Substitutions in a nanobody against a YceI-like protein

The target is the lipid/polyisoprenoid-binding YceI-like domain-containing protein from a Flavobacteriales bacterium.

Target sequence: MRLILICLLFSTPLIAQQYYCNNGSVSFFSEAPIENIEAVNNEVSAIVDSQTGGFAFRLKIEDFTFPNPLMQEHFNESYLESEKYPLSTFTGSIAGFSELDLSKQHNLKVKGELTIHGISKNTEMIANAQLKNGNLHISSTFDVVLDNYDVDIPKIMMYKIAEVIQVVVDMKLQNKNDE

Starting nanobody: EVQLVESGGGLVQPGGSLRLSCAASGRTIFLFMSAWYRQAPGKGRELVAGIYFYGITEYADSVKGRFTISRDNAKNTLYLQMNSLRPEDTAVYYCAAAGASFKIVRKPRPGDFDYWGQGTLVTVSS

Folding the sequences together gives this model.
């Protein structure tokens, strides 16, 4: 009986180094007096290296879905210019990530470079991270100021309401290194 | 139009070193998933090394510790540093890049890449 336990000690623990998905969720929302503005993208690609804390998130602007098709057309053609700037990205690293006990929830200060509309800004936000059933769950809510990314919304389209957009991130990343 | 051009191949003795370069031209602004593949005579293309957006890398077991993939975004160039070369490393080496619609995959296959170079021959022989 005791010899069986010794054999298990020679198994290298399978430490998940990388977690990824291609179906992450990013949505944004703005309350407005006439009609709330909301859009959802469920095709977000993400990868996180748990040993270095390095990460990359990427989405296609054209994958955002709006309830109003005219708003979706304006978003792509006029506001974000998705043919010219097809992607939004967030890249960076989380200091000390490898030292976290991910079985518990952690609210992490995440720093990186956020690129929207071809403009890159150093950006900081709080993200919740937890490993559950072998998957890394990541969520965050943060604000984006559209003027910082040179997003022009016509005066008649109520600039005031669209100046600050709340972004919600929800992701379930699977182990890239498992068999 | 995106074009990938490899250089740096040649004849080298066992234990020697070579550095391969792959220059991208045209509109390849972002290399989100890039890789070096190799093909020995009579074999399929096999992954040598891959590099993802933000510099996350992976290597084939047969080259781990001897080869290093790197990227210079300012020069739009992918590199493969090959040290301690062996006769088994003899192959045509290809660079490959995924386009803007790439998907992160567990094990990259040749079909996951949109752009390929023409290849550069590496021969390891006394």
């Amino acid at each position: 009986m005791r010899l069986i336990l010794i054999c298990l000690l020679f198994s290298t623990p399978l430490i998940a180094q990388q977690y990824y998905c291609n179906n992450g969720s990013v949505s944004f929302f703005s309350e407005a007096p006439i009609e709330n503005i909301e859009a959802v993208n469920n095709e977000v690609s993400a990868i996180v290296d748990s040993q270095t804390g390095g990460f990359a998130f990427r989405l296609k602007i054209e994958d955002f879905t709006f309830p109003n098709p005219l708003m979706q057309e304006h978003f792509n053609e006029s506001y974000l210019e998705s043919e010219k700037y097809p992607l939004s990205t967030f890249t960076g690293s989380i200091a000390g990530f490898s030292e976290l006990d991910l079985s518990k929830q952690h609210n992490l200060k995440v720093k990186g470079e956020l690129t929207i509309h071809g403009i890159s800004k150093n950006t900081e936000m709080i993200a919740n991270a937890q490993l559950k059933n072998g998957n890394l769950h990541i969520s965050s809510t943060f604000d984006v100021v559209l003027d910082n990314y040179d997003v022009d919304i016509p005066k008649i389209m109520m600039y005031k309401i669209a100046e600050v957009i709340q972004v919600v991130v929800d992701m379930k990343l699977q182990n890239k290194n498992d068999e | 139009e995106v074009q990938l051009v490899e250089s740096g191949g040649g004849l080298v003795q066992p234990g020697g070193s070579l550095r391969l370069s792959c220059a991208a031209s045209g509109r390849t602004i972002f290399l989100f998933m890039s890789a070096w593949y190799r093909q020995a005579p009579g074999k399929g293309r096999e992954l040598v090394a891959g590099i993802y957006f933000y510099g996350i890398t992976e290597y084939a077991d047969s080259v781990k510790g001897r080869f290093t993939i790197s990227r210079d975004n300012a020069k739009n160039t992918l590199y493969l540093q090959m040290n301690s070369l062996r006769p088994e490393d003899t192959a045509v080496y290809y660079c490959a890049a995924a386009g803007a619609s790439f998907k992160i995959v567990r094990k990259p296959r040749p079909g996951d890449f949109d752009y390929w170079g023409q290849g550069t021959l590496v021969t390891v022989s006394s």

All structures and binding outcomes here are computed predictions, not measurements.

1. What does V105G do in the binder's CDR3? It ranks lower than the parent, meaning the best design so far, and is dropped. Val105 only grazes target Tyr20 and Lys176, yet the glycine variant cannot be placed reliably on the target. Glycine's flexibility may loosen a loop that valine helps to shape.

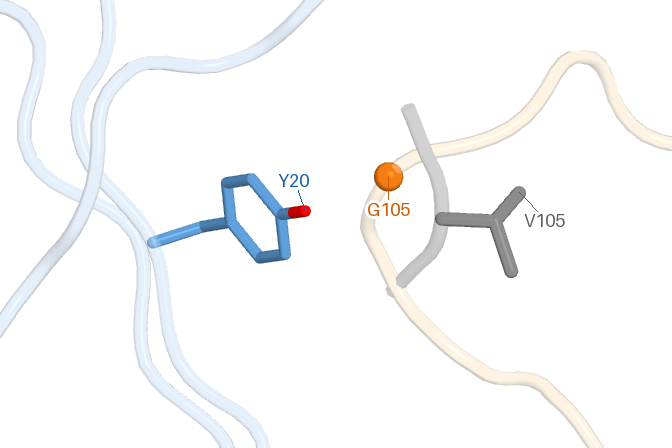
V105G beside target Tyr20, with the old side chain in gray, the new one in orange and the target in blue. Only one of the repeated predictions is pictured each time, with dashes for its possible hydrogen bonds; the text follows the consensus of the predictions, so the two can differ.

2. How do F30S in CDR1 and Y54G in CDR2 fare together? Predicted affinity rises sharply, and this variant becomes the parent. Binder position 30 has no lasting contact before or after. Tyr54 lay against target Thr91 and Gly92, whereas the glycine just brushes Ala56 and Thr91. Binder Ile56 gains contact with target Gly54 and Phe55, although binder Phe32 loses target Arg58. Removing the tyrosine ring may let CDR2 settle closer, but neither substitution is tested alone.

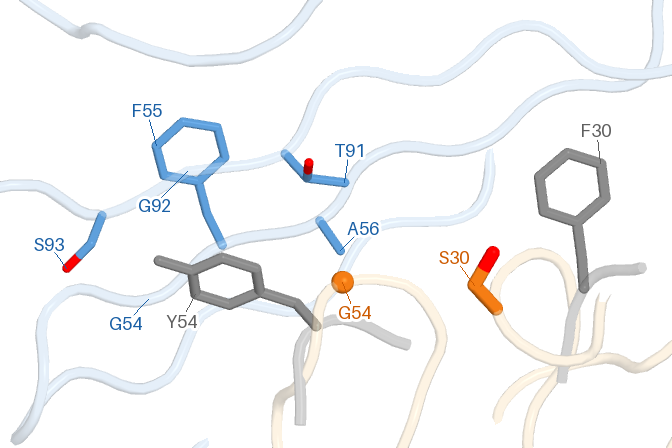
Y54G and F30S, with target Gly54, Phe55, Ala56, Thr91 and Gly92.

3. What about R106L in CDR3? The variant is predicted to bind much worse, so arginine stays. Arg106 rests against target Tyr20 and Asp178, with hydrogen bonds from its own backbone to Lys176 and to the backbone of Asp178. Leucine touches target Lys176 and Glu179 but keeps neither bond nor the Tyr20 contact, which probably explains the loss in this parent.

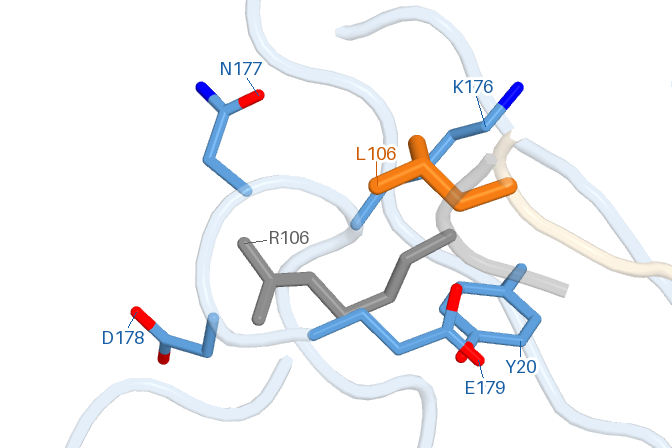
R106L among target Tyr20, Lys176, Asp178 and Glu179.

4. What happens with G54H in CDR2 and K103M in CDR3? The pair ranks far lower and is discarded. Histidine restores bulk near target Ala56 and Thr91. Binder Lys103 lies against target Asn22 and forms a salt bridge with Glu43, which uncharged methionine cannot do. Either change could be responsible, and the modelled complex is too uncertain to show new contacts.

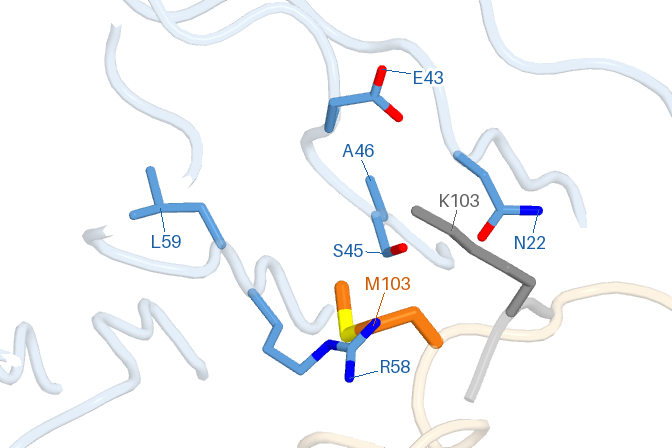
K103M overlaid on the parent's pose, near target Asn22 and Glu43.

5. How does CDR2 respond to I56G with E58H? Predicted affinity falls steeply, and the parent stands. Binder Ile56 sits against target Ile47, Gly54 and Phe55, while binder Glu58 pairs with the charge of target Lys176. The variant has no dependable placement, plausibly because it gives up both a hydrophobic contact and a salt bridge.

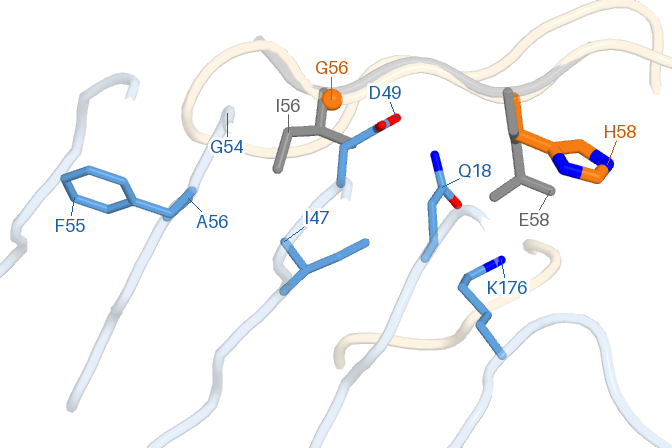
I56G and E58H on the parent's pose, with target Ile47, Gly54, Phe55 and Lys176.

6. What comes of Y52F in CDR2 plus K103F in CDR3? The combination is predicted to be very damaging and is not kept. Binder Tyr52 touches target Ile47 and Lys176 and hydrogen-bonds to the latter. Phenylalanine lacks its hydroxyl, and at position 103 lacks the charge that pairs with target Glu43. Those polar losses may matter, but no trustworthy complex emerges to confirm it.

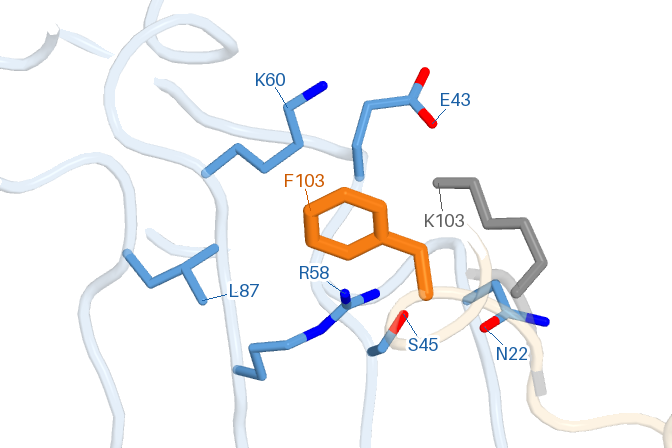
K103F superimposed on the parent's pose, near target Asn22, Glu43 and Arg58.

7. Where does the pairing of I29F in CDR1 and R106K in CDR3 rank? It ranks higher, and both substitutions carry forward. Ile29 had no consistent contact, but the larger Phe29 reaches target Pro86, and aromatic rings often sit well against proline. Lys106 keeps the contact with target Tyr20 and the backbone bond to Lys176, and now forms a salt bridge with Asp178. The gain could come from either site.

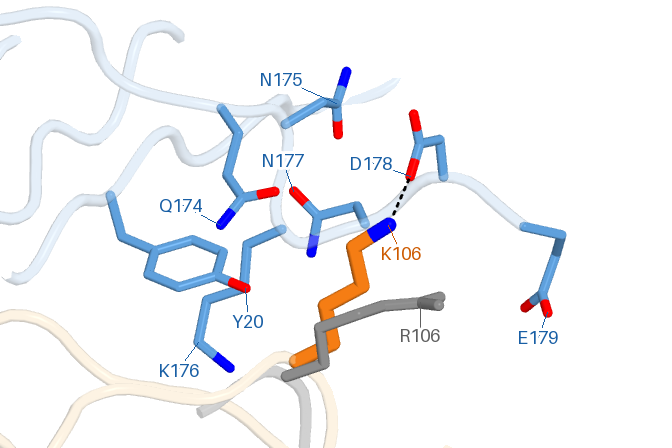
R106K with target Tyr20, Lys176 and Asp178.

8. What follows from F53Y and T57V, both in CDR2? This variant is predicted to bind far worse and is set aside. Phe53 lies on target Thr89 and Thr91, whereas tyrosine moves to Ala56 and Arg58, perhaps to accommodate its hydroxyl. Val57 retains threonine's backbone hydrogen bond to target Gln18. Farther away, binder Lys106 trades its salt bridge with target Asp178 for a bond to that residue's backbone. The two substitutions cannot be judged separately.

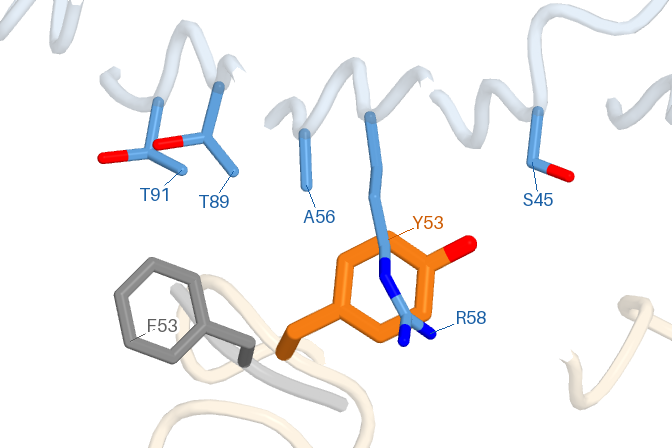
F53Y among target Ala56, Arg58, Thr89 and Thr91.

9. And F53D on its own? Predicted affinity rises, making this the new parent. Aspartate keeps contact with target Thr91 and gives up Thr89. Elsewhere, binder Phe32 meets target Ala56, binder Ile56 reaches target Gln18, and the backbone of binder Gly99 bonds to target Arg58. Asp53 forms no salt bridge, so the benefit may come from a smaller side chain letting the loops seat better.

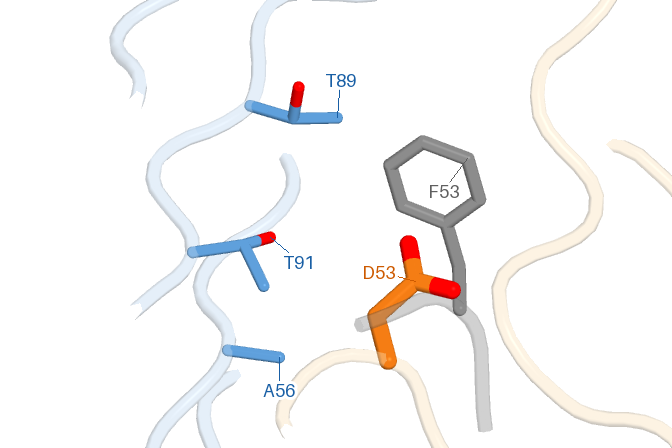
F53D beside target Ala56, Thr89 and Thr91.

10. How do I56Y in CDR2 and I104V in CDR3 perform? They rank far below the parent, which is retained. Binder Ile56 nestles among target Gln18, Ile47, Val48, Asp49, Gly54 and Phe55, while binder Ile104 lies against target Tyr20, Ser45, Ala46, Ile47 and Lys176. Tyrosine may crowd the first site and valine underfill the second, though the variant's position on the target is unresolved.

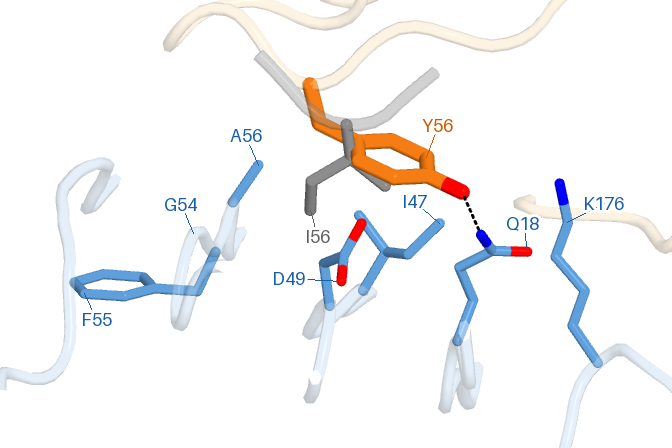
I56Y with target Gln18, Ile47, Asp49 and Phe55.

11. What is the effect of S30Y in CDR1? It is predicted to be strongly damaging, so serine remains. Both side chains merely skim target Leu87, so the local contact does not explain the result. Binder Ala100 gains contact with Leu87, but binder Phe29, Gly99 and Lys106 lose, respectively, the Pro86 contact, Arg58 hydrogen bond and Asp178 salt bridge on the target. The larger ring may shift how the whole nanobody sits.

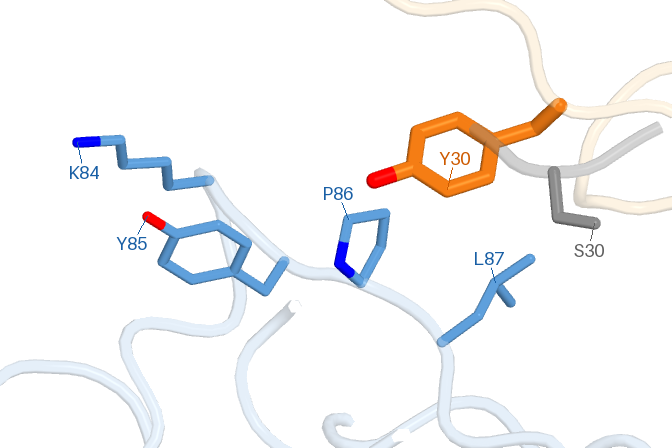
S30Y near target Lys84, Tyr85, Pro86 and Leu87.

12. What if F32M in CDR1 accompanies I56V in CDR2? Predicted affinity falls a long way, and neither is adopted. Methionine replaces a flat ring lying against target Ala56 and Arg58, and valine shortens the side chain covering target Ile47 and its neighbours. No reliable complex is predicted. Both replacements are hydrophobic, suggesting that shape matters at one site or both.

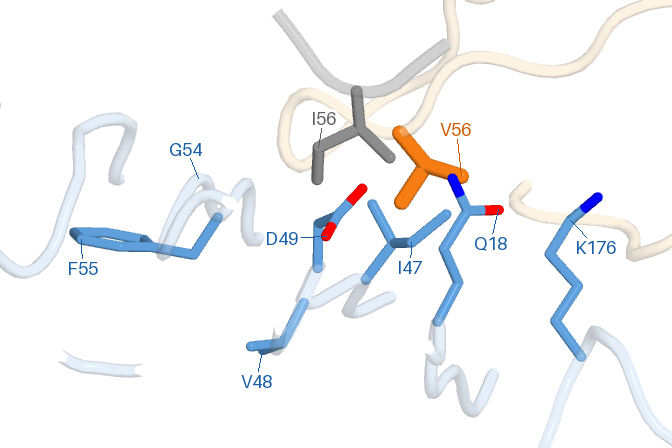
I56V laid onto the parent's pose, with target Ile47, Val48, Asp49 and Phe55.

13. How does the binder take D53E in CDR2 with G99F in CDR3? It ranks much lower, leaving the parent in place. Glutamate lengthens the side chain next to target Thr91, and phenylalanine adds a ring where glycine's backbone bonds to target Arg58. Crowding or backbone strain is plausible, but the variant's placement is too doubtful to say.

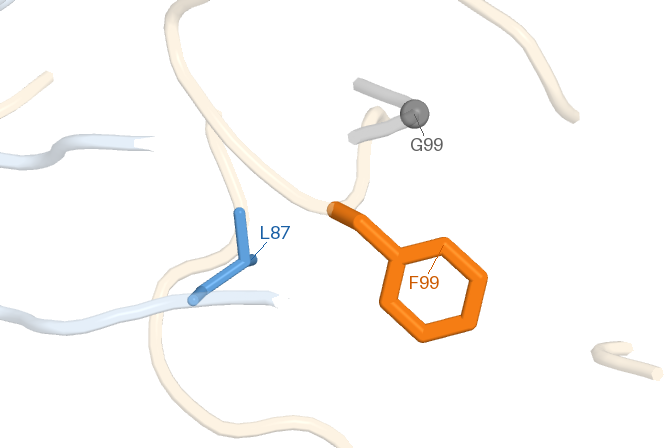
G99F overlaid on the parent's pose, with target Leu87.

14. What do V105P and K106L do side by side in CDR3? They are predicted to be tolerated, ranking about level with the parent, which stays. Both positions preserve their backbone bonds to target Lys176. Leu106 loses the salt bridge to target Asp178 but still lies against Tyr20 and Lys176. In variant 3, leucine lost the backbone bond and the Tyr20 contact, so these may matter more than charge. Proline or the intervening substitutions could account for the difference.

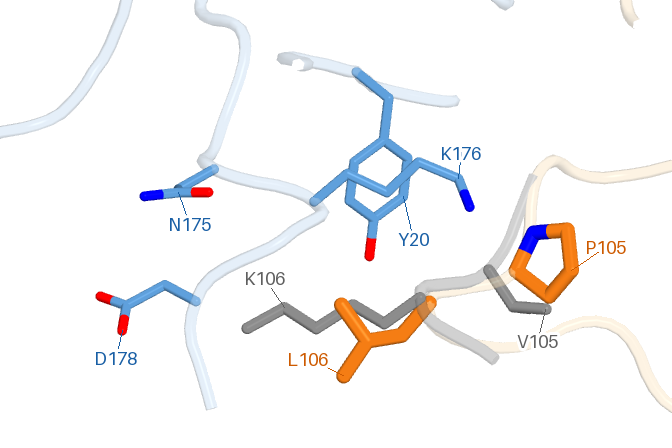
V105P and K106L with target Tyr20, Lys176 and Asp178.

15. What results from I56F in CDR2 and G99P in CDR3? The variant is predicted to bind much worse and is dropped. Phe56 keeps most of isoleucine's contacts but loses target Gln18. Pro99, with a constrained backbone and no amide hydrogen, loses the bond to target Arg58. Binder Phe29, Phe32 and Tyr52 also come away from target Pro86, Ala56 and Ile47, respectively, suggesting a wider disturbance that either substitution could cause.

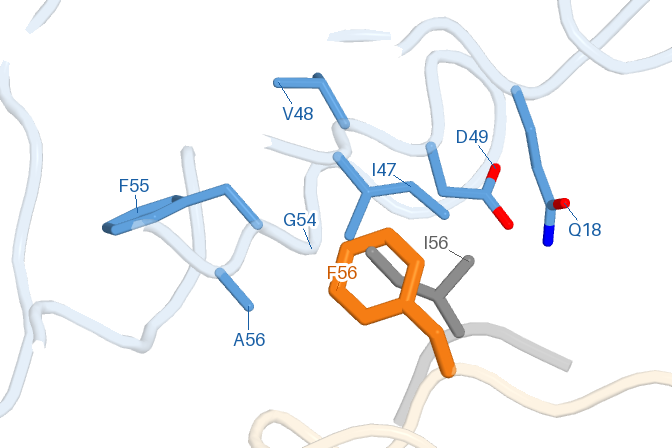
I56F among target Gln18, Ile47, Val48, Asp49 and Phe55.

The best design overall is variant 9, which carries I29F, F30S, F53D, Y54G and R106K and ranks far higher than the start.

Its sequence: EVQLVESGGGLVQPGGSLRLSCAASGRTFSLFMSAWYRQAPGKGRELVAGIYDGGITEYADSVKGRFTISRDNAKNTLYLQMNSLRPEDTAVYYCAAAGASFKIVKKPRPGDFDYWGQGTLVTVSS

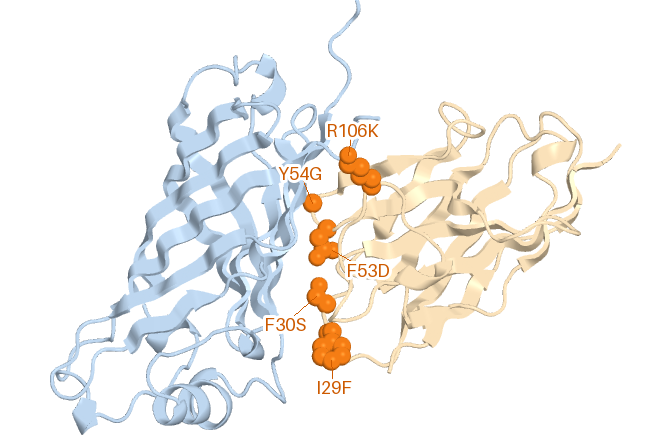
The final complex, with the target in pale blue, the binder in pale orange and side chains that differ from the start as orange spheres.

The predictions favor a binder that covers this target's strands with well-fitted hydrophobic side chains. Binder Ile56 and Ile104 spread across the surface around target Ile47, joined by binder Tyr52. In CDR1, the rings of Phe32 and Phe29 lie against target Ala56 and Arg58, and Pro86 and Leu87, respectively.

The favored polar contacts come largely from the binder's backbone: Gly99, Ala100 and Phe102 bond to target Arg58, and positions 105 and 106 to target Lys176. Binder Glu58 adds a salt bridge to Lys176, while the charge at position 106 appears dispensable if its other contacts hold. Lysine remains the preferred residue at binder position 103, beside target Asn22, although it is only ever replaced alongside another substitution.

The predictions also favor small residues at binder positions 30 and 54 and a short aspartate at 53. They argue against tyrosine at 30 and glycine at 105 and, on the weaker evidence of paired substitutions, against resizing Ile56 or replacing Gly99.